# Nanobody variants against a Streptococcus ABC transporter

The target is an ABC transporter from Streptococcus, possibly a single domain of it.

Target sequence: MIEDVIDAINGLIYLIEKFKINGLQVQVDYLKHLEQELRENSVPDLTTRQKMTIYNQLFPPRGGLSDINYWTNDFESRKQINEQLNTLKTVISDYLLLD

Starting nanobody, numbered sequentially along the chain: EVQLVESGGRLVRTGGSLRLSCAASGRTGAILVMGWFRQAPGKEREVVAAINTIDGDTWHADFVKGRFTISRDNAKNTVYLQMNSLKPEDTAVYYCAAGVPGPSGYKYSDWGQGTQVTVSS

Here is the predicted structure of the unmutated complex.
Amino acid sequence: MIEDVIDAINGLIYLIEKFKINGLQVQVDYLKHLEQELRENSVPDLTTRQKMTIYNQLFPPRGGLSDINYWTNDFESRKQINEQLNTLKTVISDYLLLD
Amino acid sequence: EVQLVESGGRLVRTGGSLRLSCAASGRTGAILVMGWFRQAPGKEREVVAAINTIDGDTWHADFVKGRFTISRDNAKNTVYLQMNSLKPEDTAVYYCAAGVPGPSGYKYSDWGQGTQVTVSS
Repeated sequence: MIEDVIDAINGLIYLIEKFKINGLQVQVDYLKHLEQELRENSVPDLTTRQKMTIYNQLFPPRGGLSDINYWTNDFESRKQINEQLNTLKTVISDYLLLD
Repeated sequence: EVQLVESGGRLVRTGGSLRLSCAASGRTGAILVMGWFRQAPGKEREVVAAINTIDGDTWHADFVKGRFTISRDNAKNTVYLQMNSLKPEDTAVYYCAAGVPGPSGYKYSDWGQGTQVTVSS
């Protein structure tokens, strides 16, 4: 549902900012834009073209959310946070790629 | 998706104790905060306690402070509500909820079915 996507956006931004994951400011801006679009235009849903435009900005072939990764010496924290990042980004990508 | 299942609600006497459990399953990586809510007959649902699963920060409502404690199993996606010194006004259906931090505080989008707690005189 749209609420799940909005939640994933907020969760992902929270983790990026909390753990100061570098190189993602452009993607954070696009995530905020997507959230606003979803809140304002939930009916009708975004078109396939709109979704793909946003997808390409968030998930470029190199970098962006495609390669998002948190490094820390503590294995448990590294494992937990990367699992959460991957789960949240997948909710967003699944939405943008489904049509 | 995320499924939440509460357990532990039952009839107890005034002054008694009870521990509620909430097990999360499914896409649990999407859960960054969890909370306990309650709804008494004729009243609106109200937040009882919350926990940020990322940093472990907890919050408790003033009406339960000192009596109830939220906690989380470090190894599992399970949260608990330890309820001590129970009073008849604690009688309610207790709900587990999960979500994320948002711009205006915690946002809860996944809810359990609820577990009944009844405190008798």

All structures and binding effects here are model predictions, and experiments might show something different.

## 1. p.Ala30Gln

The CDR1 mutation p.Ala30Gln gives a much poorer predicted binder than the start, which remains the running best. Ala30 lightly brushes target Thr87 and Leu88, whereas the glutamine candidate has no reliable bound arrangement. Such faint original contacts do not explain so large a loss.

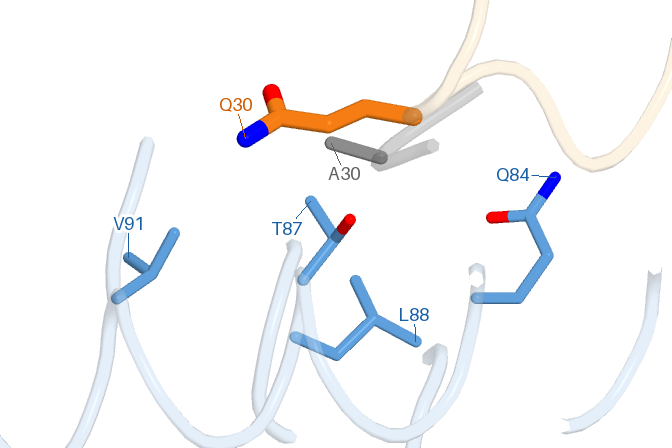
Close-up of p.Ala30Gln, with the old side chain gray, the new one orange, and target Gln84, Thr87, Leu88 and Val91 blue. Each close-up shows one of several predicted models, with close polar atoms joined by dashes; the text follows the consensus of the predictions, so the two can differ.

## 2. p.Leu32Phe

With p.Leu32Phe in CDR1, predicted binding is greatly reduced, so leucine stays. Leu32 rests against target Gly11, where the lack of a side chain allows a close approach to the helix. The candidate cannot be placed with confidence, perhaps because a rigid aromatic ring fits that space badly.

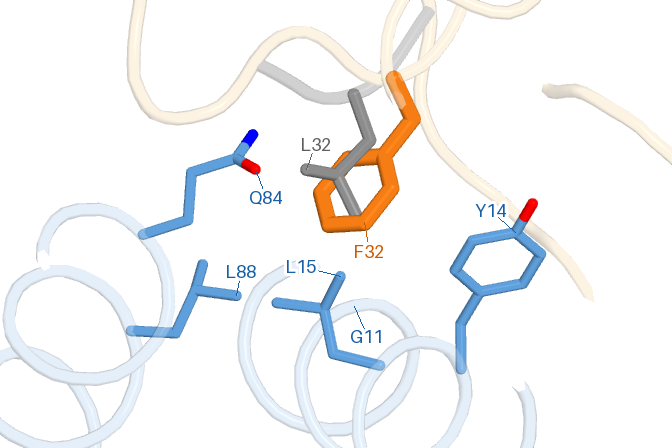
The p.Leu32Phe site with target Gly11, Tyr14 and Leu15.

## 3. p.Gly29Leu

The p.Gly29Leu candidate is a far poorer predicted binder and is set aside. Gly29, in CDR1, skims target Gln84, Thr87 and Leu88; with leucine, the binding mode becomes uncertain. A bulky side chain may crowd this helix or distort the loop.

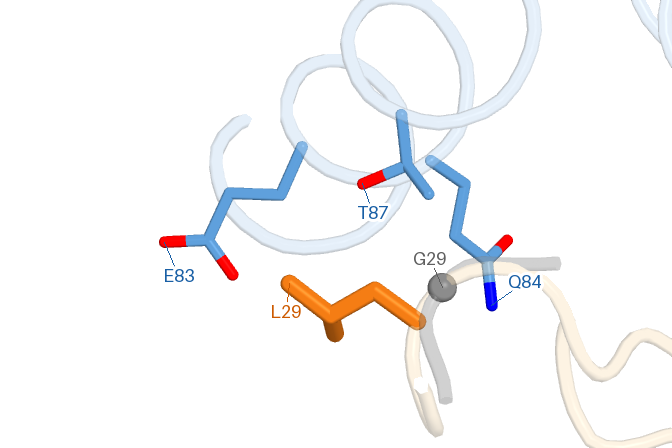
The p.Gly29Leu site with target Glu83, Gln84 and Thr87.

## 4. p.Gly29Ser/p.Ala30Ser

Together, p.Gly29Ser/p.Ala30Ser sharply reduce predicted binding, and the start is still the running best. Both original CDR1 residues graze target Thr87 and Leu88, and Gly29 also lies by target Gln84. Adding two small hydroxyl-bearing side chains leaves no convincing complex, but the loss cannot be assigned to either serine alone.

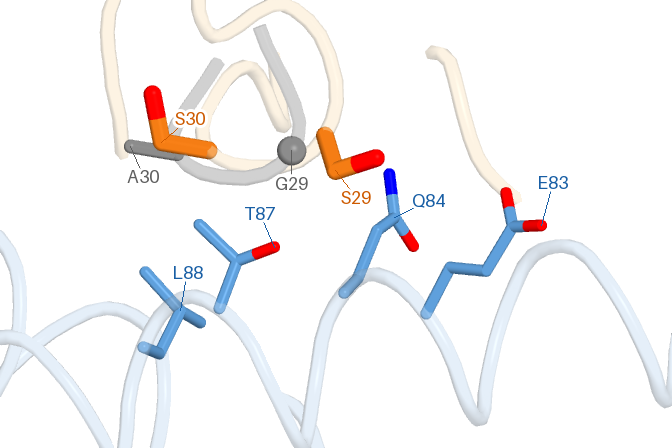
The p.Gly29Ser/p.Ala30Ser pair with target Glu83, Gln84, Thr87 and Leu88.

## 5. p.Ala30Lys

The p.Ala30Lys candidate is a better predicted binder and becomes the running best. Lys30 keeps alanine's light contact with target Thr87 and Leu88 and just reaches target Asp4. Elsewhere, the binder's Ile31 gains a backbone hydrogen bond to target Gln84 and its Leu32 settles against target Leu15, while its Ile54 loses contact with target Lys18.

A positive charge near the acidic Asp4 plausibly helps, which would explain why neutral glutamine does not do the same. The shifts along CDR1 may also contribute.

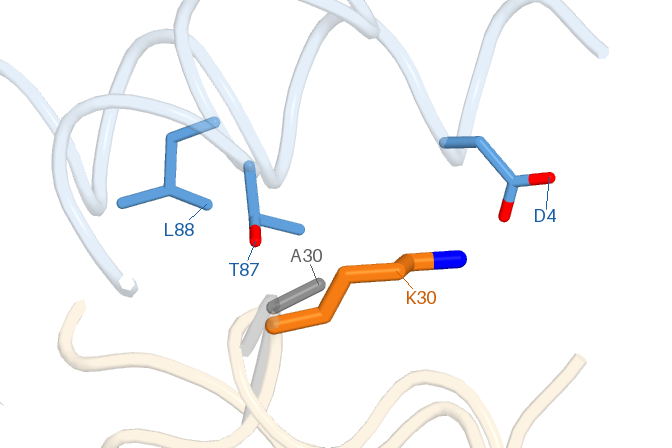
The p.Ala30Lys site with target Asp4, Thr87 and Leu88.

## 6. p.Arg27Tyr

Adding p.Arg27Tyr to the Lys30 design reduces predicted binding, so arginine is kept. In the running best, this CDR1 residue lies against target Thr87, but tyrosine finds no lasting contact. The binder's Lys107 also ends up near target Arg39, another positive charge. Both the lost packing and this repulsion could matter.

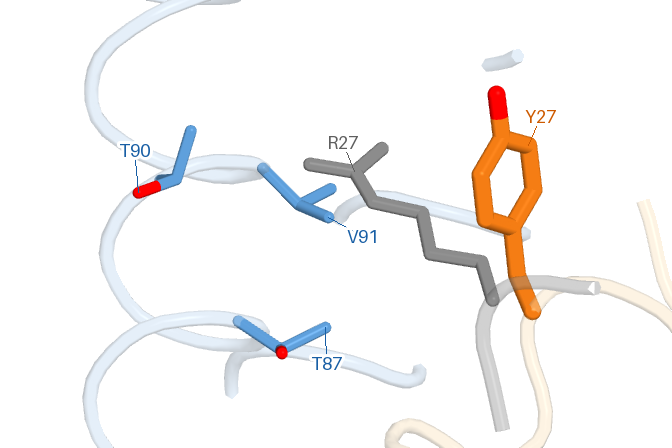
The p.Arg27Tyr site with target Thr87, Thr90 and Val91.

## 7. p.Lys30Tyr

The mutation p.Lys30Tyr makes a poorer predicted binder than the running best and is dropped. Where lysine only grazes target Asp4, Thr87 and Leu88, tyrosine hydrogen-bonds to the Asp4 backbone and presses against target Asp7, Leu88 and Val91. More contact is therefore not necessarily better: a positive charge beside this acidic stretch may be worth more than the ring's packing.

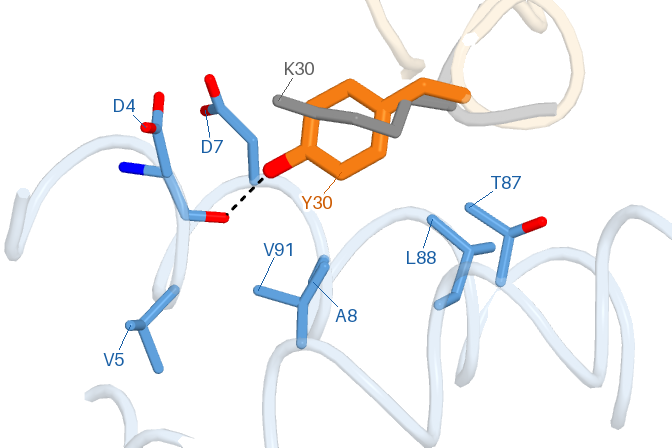
The p.Lys30Tyr site with target Asp4, Asp7, Leu88 and Val91.

## 8. p.Asn52Ile/p.Pro103Asp

With p.Asn52Ile/p.Pro103Asp, predicted binding is strongly reduced, and neither mutation is kept. Asn52 in CDR2 hydrogen-bonds to target Tyr14, and Pro103 in CDR3 sits at the edge of target Asn10 and Glu35. The candidate has no dependable placement. Isoleucine's side chain cannot make that hydrogen bond, and aspartate might repel Glu35 or loosen the loop, but these effects cannot be separated.

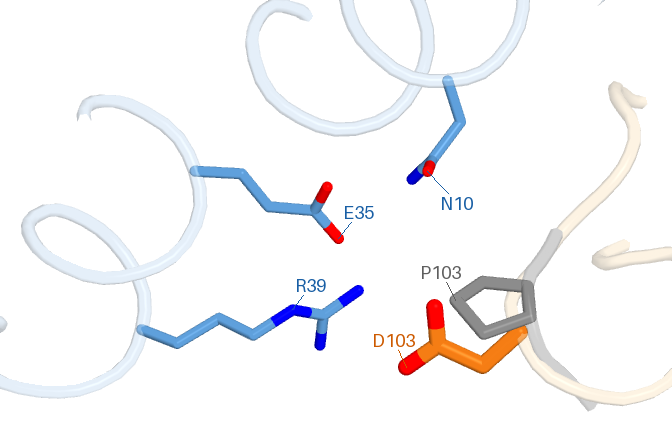
The p.Pro103Asp site with target Asn10, Glu35 and Arg39.

## 9. p.Ile54Val/p.Asp55Glu

The CDR2 pair p.Ile54Val/p.Asp55Glu yields a much poorer predicted binder and is not carried forward. Ile54 nestles among target Tyr14, Leu15, Phe19 and Ile81, while Asp55 lies against target Lys18 and forms a salt bridge with it. Although both mutations are conservative, the modelled complex becomes unreliable. Valine may underfill the hydrophobic patch, the longer glutamate may misplace the charge, or both.

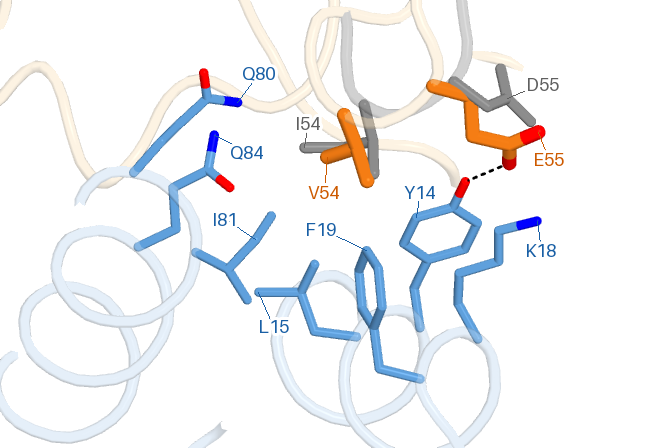
The p.Ile54Val/p.Asp55Glu pair with target Tyr14, Leu15, Lys18, Phe19 and Ile81.

## 10. p.Pro101Gln

In CDR3, p.Pro101Gln greatly reduces predicted binding, leaving the running best as it is. Pro101 sits against target Tyr14, and no clear binding mode emerges with glutamine. Proline offers a compact nonpolar surface to the aromatic ring and stiffens the loop, and a flexible polar residue probably does neither job well.

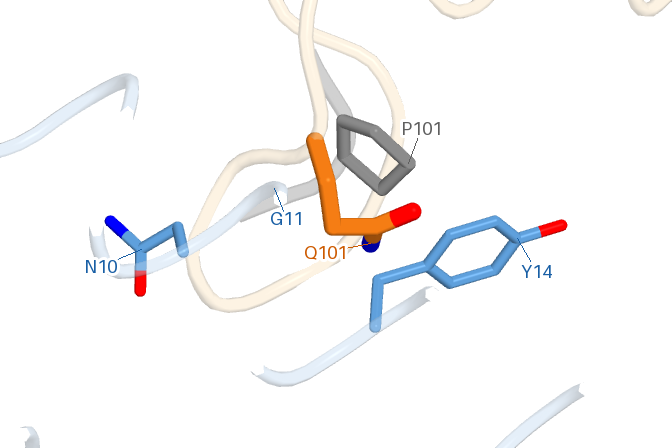
The p.Pro101Gln site with target Asn10, Gly11 and Tyr14.

## 11. p.Gly29Gln

The p.Gly29Gln candidate is a far poorer predicted binder and is discarded. Glycine's glancing contacts with target Gln84, Thr87 and Leu88 give way to an uncertain complex. Since polar glutamine fares like nonpolar leucine, size seems a likelier cause than polarity.

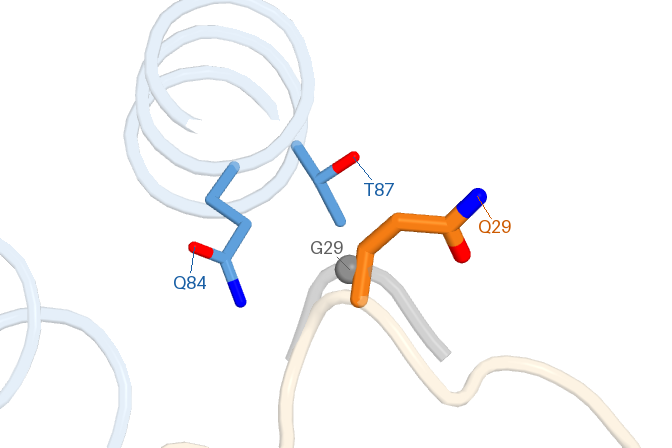
The p.Gly29Gln site with target Gln84 and Thr87.

## 12. p.Arg27Trp

With p.Arg27Trp, predicted binding is sharply reduced, and Arg27 again stays. Arginine leans on target Thr87, whereas the tryptophan candidate cannot be reliably positioned. Taken with the tyrosine result, this suggests that a flexible, positively charged chain suits the site better than an aromatic ring.

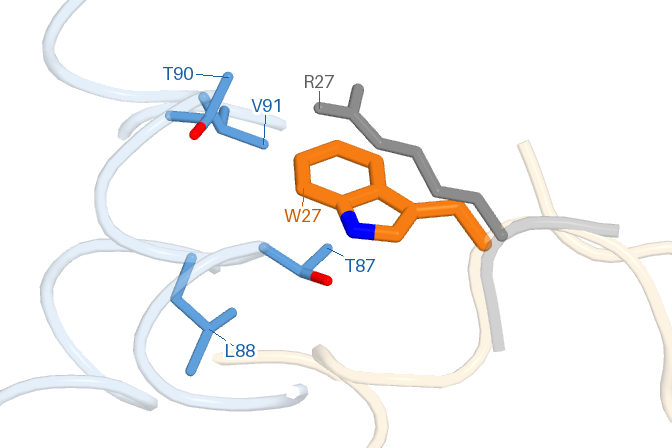
The p.Arg27Trp candidate laid onto the earlier design's pose, with target Thr87, Leu88, Thr90 and Val91.

## 13. p.Ser109Tyr

The CDR3 mutation p.Ser109Tyr gives a much poorer predicted binder, so serine is retained. Ser109 hydrogen-bonds to target Asp7, and with tyrosine there is no trustworthy bound structure. Tyrosine also has a hydroxyl, but its ring probably holds that group too far out to preserve the bond.

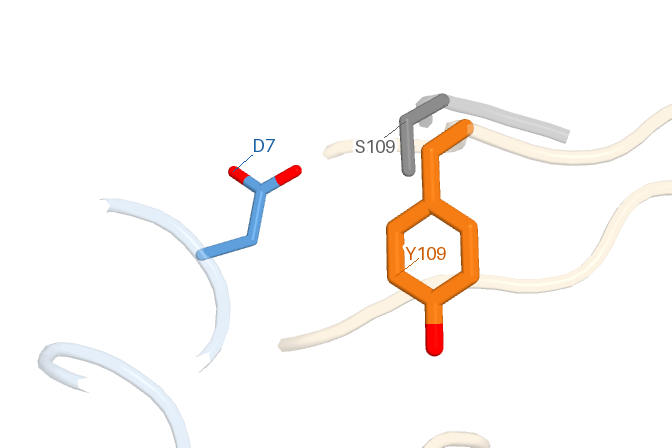
The p.Ser109Tyr site with target Asp7.

## 14. p.Leu32Ile/p.Asn52Leu

Combining p.Leu32Ile/p.Asn52Leu strongly reduces predicted binding, and both are dropped. In the running best, Leu32 fits against target Gly11, Tyr14 and Leu15, and Asn52 hydrogen-bonds to that same tyrosine. The candidate's placement is doubtful. Isoleucine branches nearer the backbone and leucine lacks asparagine's amide, so either mutation could disturb the fit around Tyr14.

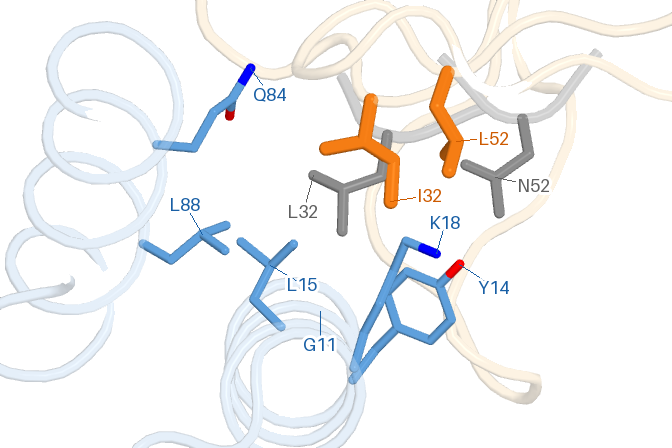
The p.Leu32Ile/p.Asn52Leu pair with target Gly11, Tyr14, Leu15 and Lys18.

## 15. p.Gly29Tyr

The p.Gly29Tyr candidate is a far poorer predicted binder, and the Lys30 design remains the running best. Glycine passes close by target Gln84, Thr87 and Leu88, but tyrosine yields no credible complex. As with leucine and glutamine, there appears to be too little room for a large side chain.

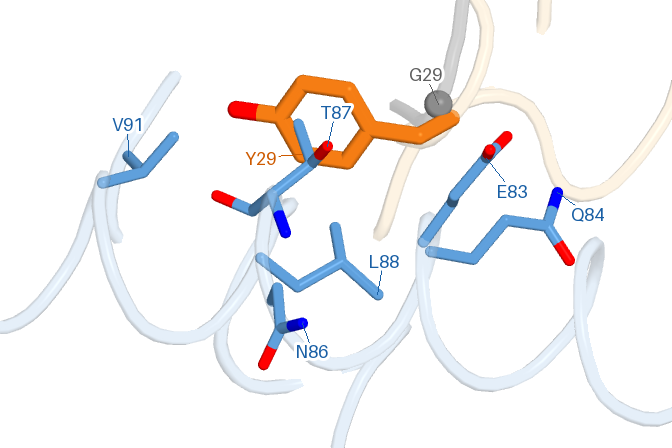
The p.Gly29Tyr candidate laid onto the earlier design's pose, with target Glu83, Gln84, Thr87 and Leu88.

## 16. p.Gly29Ser/p.Gly102Thr

With p.Gly29Ser/p.Gly102Thr, predicted binding is greatly improved, and this candidate becomes the running best. Where Gly29 makes only faint contact, Ser29 sits against target Gln84 and Thr87 and forms a backbone hydrogen bond with Gln84. In CDR3, Thr102 turns glycine's marginal contact with target Asn10 into packing.

Small side chains may fill these gaps without crowding and make the loops less floppy, though neither mutation is tested alone. Ser29 also appears in the much poorer candidate 4, which has Ser30 and Gly102, so its value may depend on the residues that accompany it.

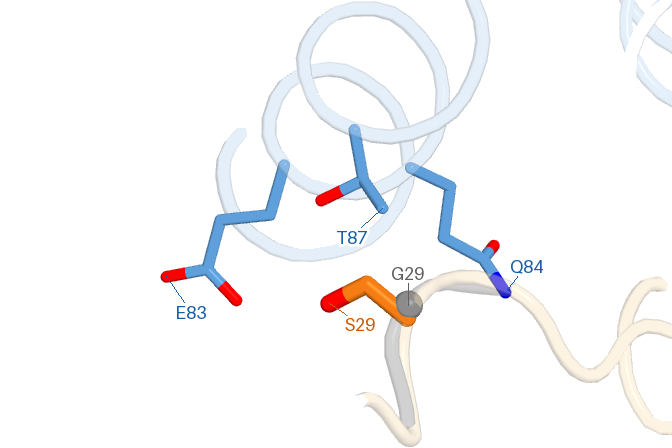
The p.Gly29Ser site with target Glu83, Gln84 and Thr87.

## The best design and what the target favors

Candidate 16 is the best overall, carrying p.Gly29Ser/p.Ala30Lys/p.Gly102Thr. It is a far better predicted binder than the start, and its interface is modelled with moderate confidence.

Final sequence: EVQLVESGGRLVRTGGSLRLSCAASGRTSKILVMGWFRQAPGKEREVVAAINTIDGDTWHADFVKGRFTISRDNAKNTVYLQMNSLKPEDTAVYYCAAGVPTPSGYKYSDWGQGTQVTVSS

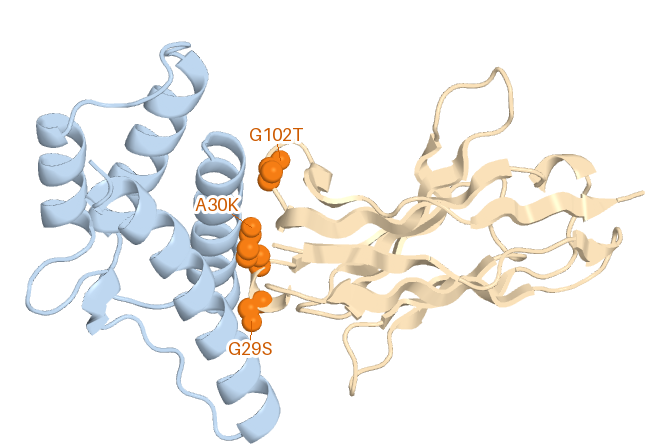
The whole final complex, with the target pale blue, the binder pale orange, and the side chains that differ from the start as orange spheres.

The predictions favor a closely fitted nonpolar center on the target's helices. The binder's Leu32 and Ile54 together cover target Gly11, Tyr14, Leu15, Phe19 and Ile81, with its Val100 against Asp7 and Gly11 and its Pro101 against Tyr14.

Around this center, they favor complementary charges and short polar side chains. In the final model, binder Lys30 forms a salt bridge with target Asp4, Lys107 with target Glu3 and Asp7, and Asp55 with target Lys18. Binder Asn52 and Ser109 hydrogen-bond to target Tyr14 and Asp7, respectively. Ser29 and Ile31 hold CDR1 to target Gln84 through backbone hydrogen bonds, and Thr102, favored together with Ser29, rests on target Asn10. Arginine is preferred at binder position 27 over the aromatics tried, although it is not among the final model's main contacts.

The predictions disfavor large side chains at binder position 29, glutamine or tyrosine at 30, aromatic rings at 32 or 109, and glutamine in place of Pro101. Mutations at 52, 54, 55 and 103 also call for caution, even conservative ones, though the evidence there comes only from paired changes.